Researcher: The target is bacterial ferredoxin-1: MARKFYVDQDECIACESCVEIAPGAFAMDPEIEKAYVKDVEGASQEEVEEAMDTCPVQCIHWEDE

The starting antibody Fv is: VH: QVQLVQSGAEVKKPGASVKLSCKASGYDYTPVFDHWVRQAPGQSLEWLGWISHRFGYKQYSQKFQDRVTITRDTSARTSYMELSSLRSGDTAVYFCARMRITRRYFPFQYWGKGTLVTVSS VL: DIQMTQSPDSLAVSLGERATINCKSSQSTNGPYRRRGINAWYQQKPGQPPKVLIYWISNKFSGVPDRFSASGSGTDFTLTISSLQAADVAVYYCHQQFRFKTTFGQGTKVEIK

Folding the sequences together gives this model.
Amino acid sequence: MARKFYVDQDECIACESCVEIAPGAFAMDPEIEKAYVKDVEGASQEEVEEAMDTCPVQCIHWEDE
Amino acid sequence: QVQLVQSGAEVKKPGASVKLSCKASGYDYTPVFDHWVRQAPGQSLEWLGWISHRFGYKQYSQKFQDRVTITRDTSARTSYMELSSLRSGDTAVYFCARMRITRRYFPFQYWGKGTLVTVSS
Amino acid sequence: DIQMTQSPDSLAVSLGERATINCKSSQSTNGPYRRRGINAWYQQKPGQPPKVLIYWISNKFSGVPDRFSASGSGTDFTLTISSLQAADVAVYYCHQQFRFKTTFGQGTKVEIK
């Protein structure tokens, strides 16, 4: 049901902007020091797309694109 | 609220290396990224690279990647930029600039006063 | 790599008149959805480090006078000083980030005519 998205962790630079924008959807993984999606329903599509646009390396993507 | 205090001026011979420091004074917040930018006399700003203080990730300008090394000491709130194989064209003021990542902007909000490096034979 | 090209290289403007600086990027720096670029403008006076005036294309940084404004889309960006003051004599740099790589324009020196 919820549209799925992911962080390309190879590209992620641990800036934490996505967590600040959409704390319900993203978190930092302390073992690899990269962001990950903790809940695809944790933020609106508008908030997720704000995180995608704001990511300085553009490493967050919709799975269906 | 944050001051970036840079190390003092350096005079070097061609072929030498220089290592400059940039220490944050005042309240630090994370995540922060220190960028290094130089400016030759009468010239534009030229980006060298950045380092993340928290995790040590770094990226260098393609132009400088073979000669630049950026490191940090998190406990000292200090980043370092080392440039090797100096030549007269490396004479410049070297700035550190701190970028704060927030949900709304990525400006270089804090700048050090710069360190003059003179390379002369 | 993205190149930033400013025009003009220098500009002489009478006090109280409009100063306009253009900047062109070699490719778009927009994000995929909101199409905002990470573009900024910096002012630098002699013997000082640069300081930020504008970020996110058109947002004025705190404390920046109302006479400064900026706009842009795609690859074309503009900084405007609506009524030049003596304090505005400086070199102005456009700046962009793309995938955390950053570049500056060559600078535009603004002087009083």
């Amino acid at each position: 049901m919820a549209r799925k998205f992911y962080v390309d962790q190879d590209e992620c630079i641990a800036c934490e902007s996505c967590v600040e924008i959409a704390p319900g959807a993203f978190a930092m993984d302390p073992e690899i020091e990269k962001a990950y999606v903790k809940d695809v329903e944790g933020a609106s599509q508008e908030e997720v797309e704000e995180a995608m646009d704001t990511c300085p390396v553009q490493c967050i993507h919709w799975e269906d694109e | 609220q944050v001051q970036l205090v840079q190390s003092g001026a350096e005079v070097k011979k061609p072929g030498a290396s220089v290592k400059l420091s940039c220490k944050a004074s005042g309240y630090d917040y994370t995540p922060v990224f220190d960028h290094w930018v130089r400016q030759a006399p009468g010239q534009s700003l030229e980006w060298l690279g950045w380092i993340s203080h928290r995790f040590g990730y770094k990226q260098y300008s393609q132009k400088f990647q073979d000669r630049v090394t950026i490191t940090r000491d998190t406990s000292a709130r200090t980043s370092y930029m080392e440039l090797s194989s100096l030549r007269s064209g490396d004479t410049a003021v070297y700035f550190c600039a701190r970028m704060r990542i927030t949900r709304r902007y990525f400006p270089f909000q804090y700048w050090g006063k710069g360190t003059l490096v003179t390379v002369s034979s | 790599d993205i190149q930033m090209t400013q025009s003009p290289d220098s500009l002489a403007v009478s006090l109280g008149e409009r100063a306009t600086i253009n900047c062109k990027s070699s490719q778009s720096t927009n994000g995929p959805y909101r199409r905002r670029g990470i573009n900024a403008w910096y002012q630098q006076k002699p013997g000082q480090p640069p300081k930020v005036l504008i970020y996110w294309i058109s947002n004025k940084f705190s404390g920046v006078p109302d006479r400064f404004s900026a706009s842009g889309s795609g690859t074309d960006f503009t900084l405007t000083i609506s009524s030049l003051q003596a304090a505005d004599v400086a070199v102005y740099y456009c700046h962009q980030q793309f995938r955390f790589k950053t570049t500056f324009g060559q600078g535009t020196k603004v002087e009083i005519k």

What is the site like?

Modeller: It combines acidic residues, including Glu16, Glu50 and Asp53, with nonpolar Ile13, Cys15 and Pro56. Binder residues carry HC or LC, for heavy or light chain; the rest are the target's. Numbering is sequential along each chain. All structures and effects on binding here are computed, not measured.

Researcher: What comes of the first round, HC p.Phe55Asn with LC p.Gly31Val and LC p.Arg99Tyr?

Modeller: Predicted affinity increases, and all three carry forward. In CDR-H2, HC Asn55 replaces ring packing with hydrogen bonds to the Ile13 and Ala14 backbone. LC Val31 in CDR-L1 rests against Asp53, which glycine only grazes. LC Tyr99 in CDR-L3 trades a Glu11 salt bridge for packing against Asp53, Pro56 and Gln58. Their individual contributions cannot be separated.

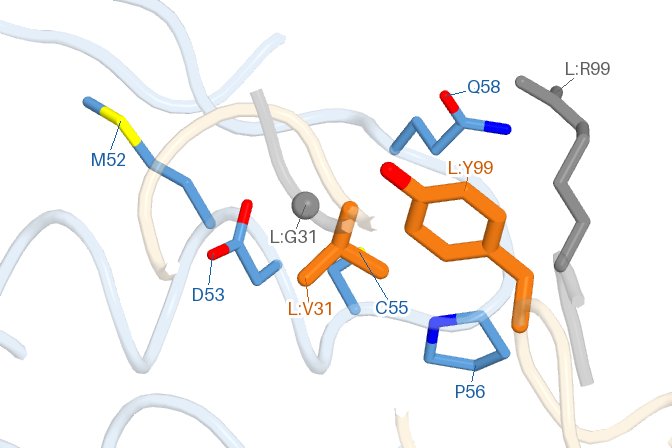
LC p.Arg99Tyr and LC p.Gly31Val, old side chains gray and new orange, beside target Asp53, Pro56 and Gln58 in blue. The close-ups each come from a single predicted structure, whose polar contacts are dashed; the discussion ignores those that don't recur across predictions.

Researcher: And LC p.Tyr33Leu, LC p.Tyr99Phe and LC p.Phe100Pro?

Modeller: That ranks far worse, with no reliable placement. The substitutions remove the CDR-L1 tyrosine that lies against Glu49, Met52, Asp53 and Trp62 and hydrogen-bonds to Glu65, plus the LC Phe100 ring on Pro56. Smaller side chains may cover these surfaces poorly.

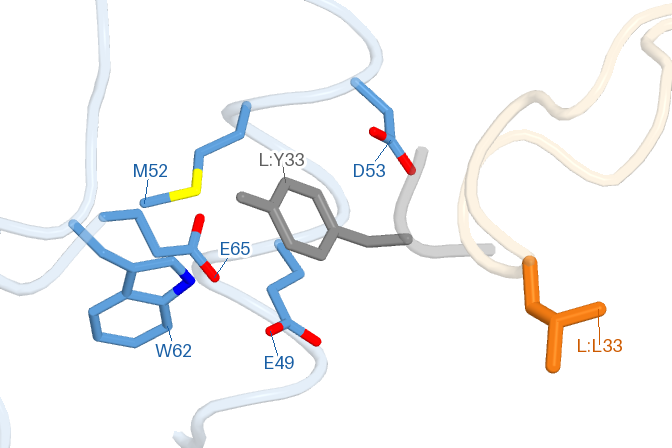
LC p.Tyr33Leu, overlaid on the earlier pose, near target Trp62 and Glu65.

Researcher: What about HC p.Arg54Leu, LC p.Tyr99Asp and LC p.Phe100Leu?

Modeller: Predicted affinity decreases sharply, and the binding mode is uncertain. Leucine cannot keep the CDR-H2 arginine's salt bridge to Glu16, and both CDR-L3 rings on Pro56 disappear. LC Asp99 might also repel Asp53.

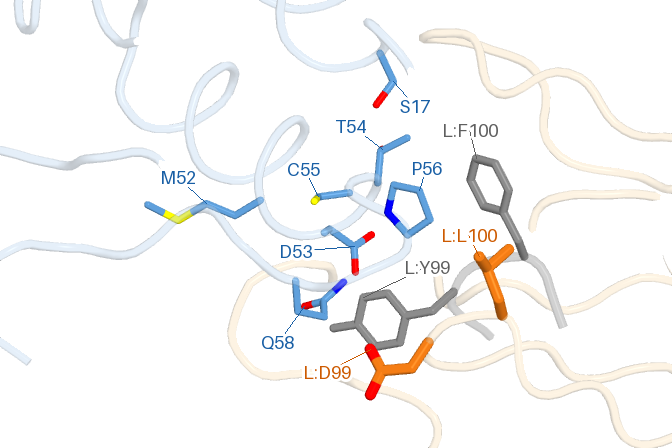
LC p.Tyr99Asp and LC p.Phe100Leu beside target Asp53, Pro56 and Gln58.

Researcher: How do HC p.Phe33Leu, HC p.Asn55Leu and LC p.Arg34Asn fare?

Modeller: They score far below the best design so far. HC Leu33 in CDR-H1 loses the Cys15 contact, and HC Leu55 exchanges backbone hydrogen bonds for packing against Ala14 and Glu33. LC Asn34 in CDR-L1 adds a hydrogen bond to Asp53 but gives up the Glu50 salt bridge.

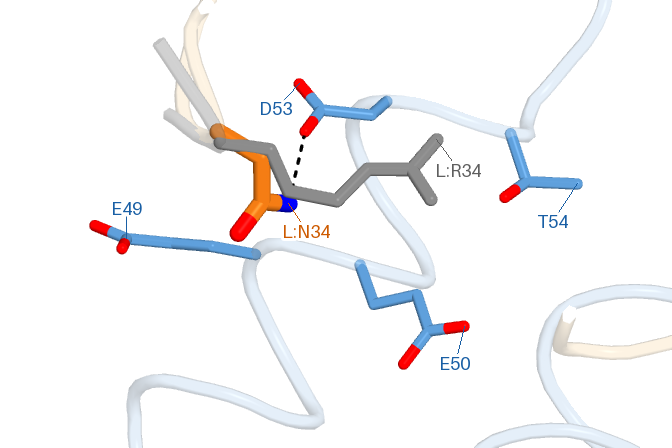
LC p.Arg34Asn with target Glu50 and Asp53.

Researcher: And HC p.Asn55Tyr with LC p.Val31Gly?

Modeller: The predicted effect is negative. HC Tyr55 leans on Ala14 and Glu33 without asparagine's hydrogen bonds, while LC Gly31 hardly reaches Asp53. In CDR-H3, HC Ile101 also loses Ile21 and Thr54.

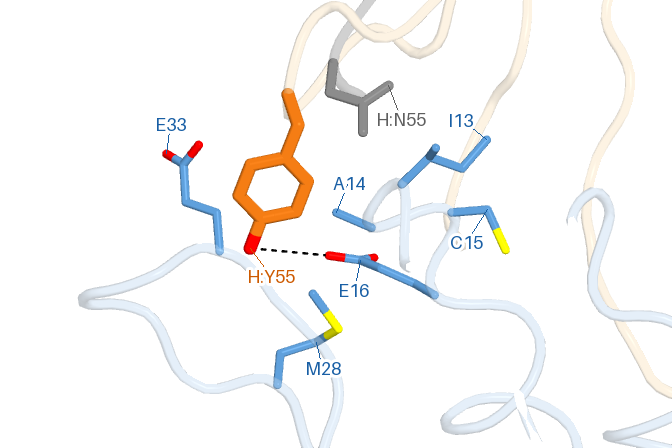
HC p.Asn55Tyr beside target Ile13, Ala14 and Glu33.

Researcher: What happens with HC p.Thr102Arg, HC p.Arg103Lys and LC p.Phe100Val?

Modeller: The variant ranks much worse and cannot be placed with confidence. Beforehand, HC Thr102 in CDR-H3 just brushes Glu20, while HC Arg103 touches Ile21 and forms a salt bridge with Glu47. Extra positive charge seems insufficient on this acidic surface, at least when LC Phe100 loses its ring.

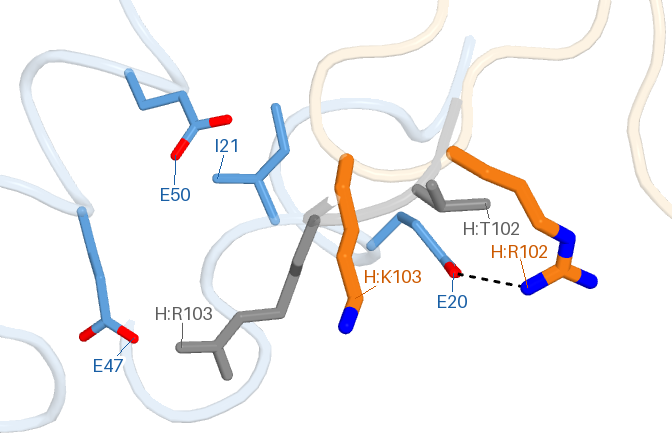
HC p.Arg103Lys and HC p.Thr102Arg near target Glu20, Ile21 and Glu47.

Researcher: How about HC p.Phe33Leu, HC p.Phe106Tyr and LC p.Tyr33Phe?

Modeller: The predicted effect is strongly negative, leaving no dependable pose. The ring on Cys15 and the hydroxyl suited to Glu65 both go. HC Phe106 in CDR-H3 only skims Glu50 and Thr54, so its part is unclear.

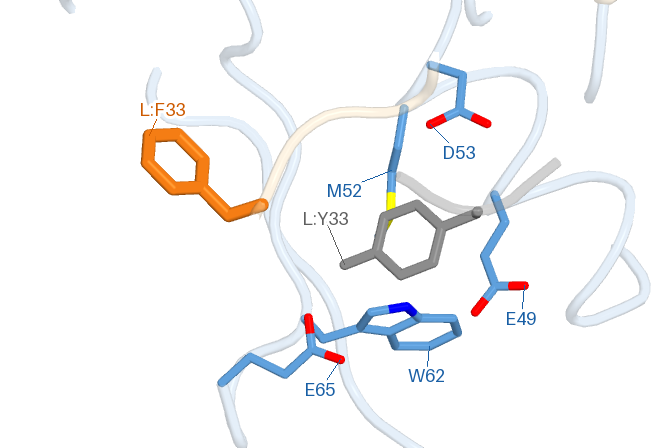
LC p.Tyr33Phe, overlaid on the earlier pose, beside target Trp62 and Glu65.

Researcher: And HC p.Phe33Ile, HC p.Tyr57Arg and HC p.Arg103Val?

Modeller: Predicted affinity decreases greatly. The new contacts are uncertain, but the substitutions remove aromatic packing against Cys15, the CDR-H2 ring on Ile13, and the charge paired with Glu47.

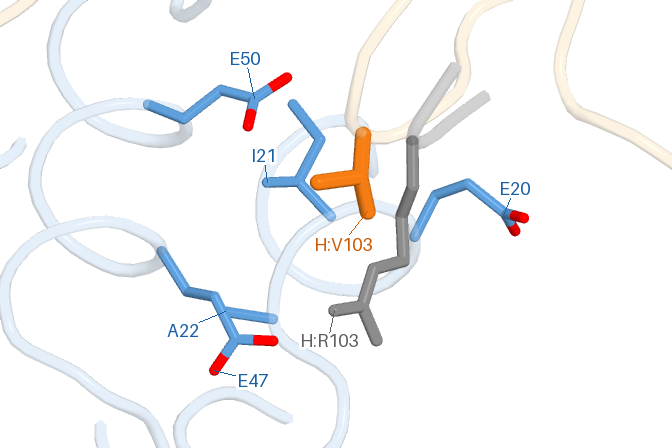
HC p.Arg103Val, superposed on the earlier pose, near target Ile21 and Glu47.

Researcher: What do HC p.His53Pro and LC p.Arg34Thr do?

Modeller: They rank better, and both join the best design so far. LC Thr34 gives up the Glu50 salt bridge but sits against Glu49 and Glu50, keeps the backbone hydrogen bond to Asp53 and adds further hydrogen bonding there. Neither residue at HC 53 holds a target contact; proline might help by stiffening CDR-H2.

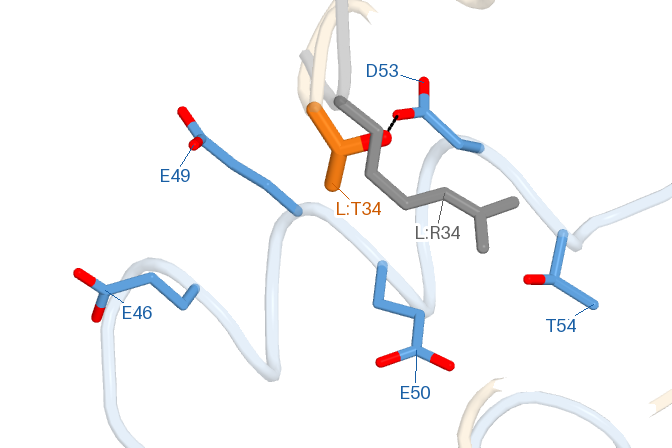
LC p.Arg34Thr with target Glu49, Glu50 and Asp53.

Researcher: From there, HC p.Gln59Ser and LC p.Tyr99Phe?

Modeller: This round scores far below its parent, without a trustworthy pose. HC Gln59 in CDR-H2 only grazes Pro56, and LC Phe99 retains an aromatic ring, so the contacts do not explain the drop.

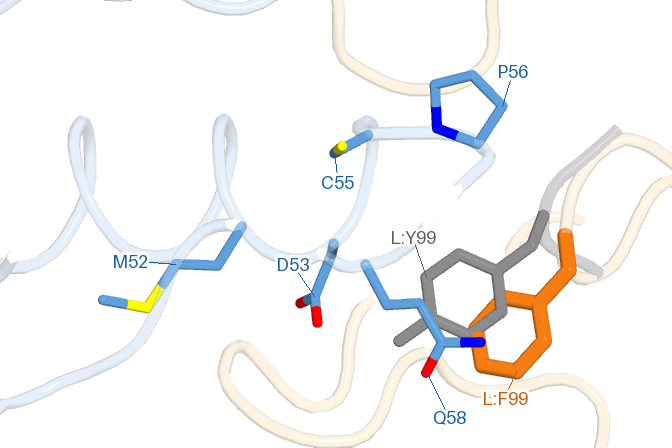
LC p.Tyr99Phe, overlaid on the earlier pose, near target Asp53, Pro56 and Gln58.

Researcher: And HC p.Phe33Leu, HC p.Arg54Tyr and LC p.Tyr33Phe?

Modeller: They rank far worse, and the antibody docks differently. HC Leu33 meets Pro56 instead of Cys15, HC Tyr54 touches Ile13 in place of the Glu16 salt bridge, and LC Phe33 leaves the Trp62 and Glu65 patch for Glu20 and Ile21. The lost polar bonds may help set the orientation.

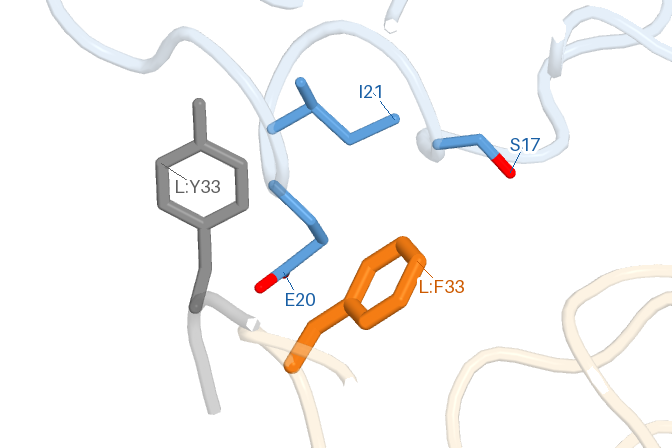
LC p.Tyr33Phe, with the old binder overlaid on the new pose, near target Glu20 and Ile21.

Researcher: What of HC p.Asn55Tyr with LC p.Phe100Met?

Modeller: Predicted affinity decreases. HC Tyr55 spreads over Ala14, Glu16, Met28 and Glu33, and LC Met100 reaches Thr54 as well as Pro56. However, the hydrogen bond to the Ile13 backbone goes, along with some CDR-H1 and CDR-H3 packing. Broader local contact apparently does not compensate.

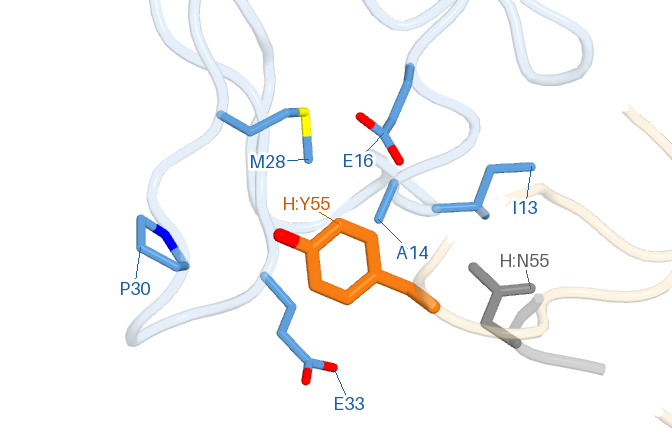
HC p.Asn55Tyr among target Ala14, Glu16, Met28 and Glu33.

Researcher: How do HC p.Phe33Tyr, LC p.Arg35Ser and LC p.Tyr99Asn compare?

Modeller: They score far below the best design so far, with the docking unresolved. HC Tyr33 adds a hydroxyl to the ring on Cys15, and LC Asn99 lacks the ring that covers Pro56. LC Arg35 in CDR-L1 scarcely meets Asp53, though its charge might matter.

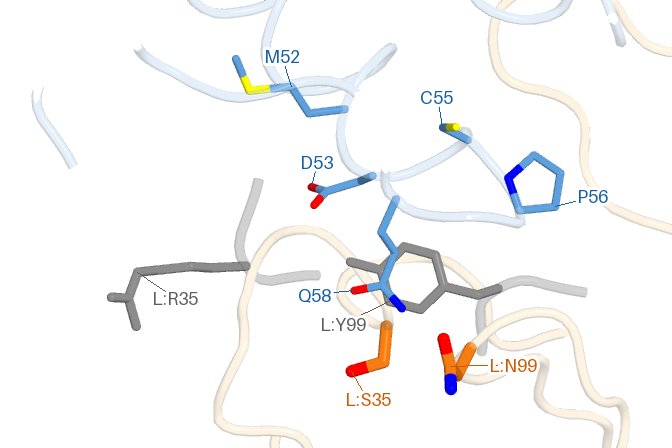
LC p.Tyr99Asn and LC p.Arg35Ser, overlaid on the earlier pose, near target Asp53 and Pro56.

Researcher: And HC p.Phe33Ser with LC p.Tyr99Phe?

Modeller: The predicted effect is large and negative, and no reliable pose emerges. Small, polar serine probably cannot replace phenylalanine against Cys15, although the hydroxyl at LC 99 is lost too.

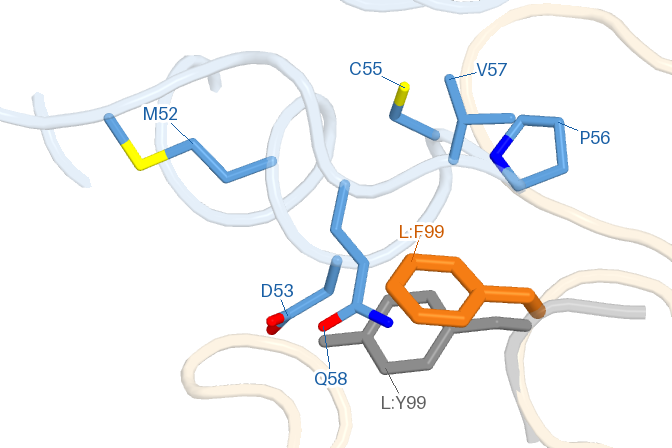
LC p.Tyr99Phe, superposed on the earlier pose, beside target Pro56, Val57 and Gln58.

Researcher: What about LC p.Phe98Leu with LC p.Tyr99Phe?

Modeller: Predicted affinity increases, and both CDR-L3 substitutions stay. LC Phe99 keeps Pro56 and Gln58 but loses Asp53, while LC 98 has no lasting target contact before or after. The contacts leave the gain unexplained. Since LC p.Tyr99Phe also appears in much poorer variants, its accompanying substitutions seem to matter.

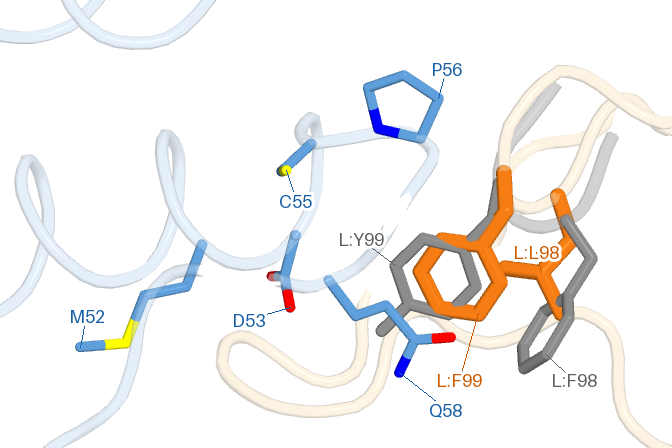
LC p.Tyr99Phe and LC p.Phe98Leu with target Asp53, Pro56 and Gln58.

Researcher: Which design is best overall?

Modeller: That one, which ranks far better than the start. It carries HC p.His53Pro and p.Phe55Asn, with LC p.Gly31Val, p.Arg34Thr, p.Phe98Leu and p.Arg99Phe.

Its sequence is: VH: QVQLVQSGAEVKKPGASVKLSCKASGYDYTPVFDHWVRQAPGQSLEWLGWISPRNGYKQYSQKFQDRVTITRDTSARTSYMELSSLRSGDTAVYFCARMRITRRYFPFQYWGKGTLVTVSS VL: DIQMTQSPDSLAVSLGERATINCKSSQSTNVPYTRRGINAWYQQKPGQPPKVLIYWISNKFSGVPDRFSASGSGTDFTLTISSLQAADVAVYYCHQQLFFKTTFGQGTKVEIK

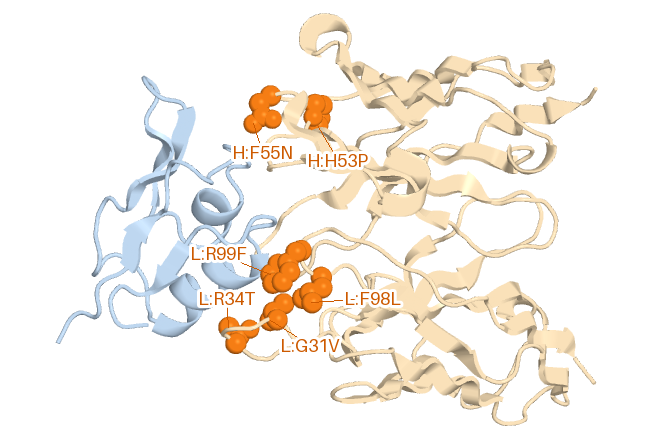
The final complex, target pale blue and binder pale orange, with side chains that differ from the start as orange spheres.

Researcher: What does this target want from a binder?

Modeller: Substitutions always come in groups here, so each preference is an inference. The predictions favor aromatic packing: HC Phe33 on Cys15, HC Tyr57 on Ile13, LC Phe99 and LC Phe100 on Pro56, and LC Tyr33 across Met52 and Trp62, hydrogen-bonded to Glu65. Aliphatic HC Ile101 and LC Val31 fill in against Ile21 and Asp53, respectively.

They also favor compact hydrogen-bonding residues, HC Asn55 at the Ile13 and Ala14 backbone and LC Thr34 at Asp53. Charge seems useful at particular positions: HC Arg54 pairs with Glu16, and HC Arg103 with Glu47 and Glu50, whereas the arginines at LC 34 and LC 99 are dispensable.

The predictions argue against bulky residues at HC 55, removing either of those HC arginines, and replacing HC Phe33, LC Tyr33 or LC Phe100, even conservatively.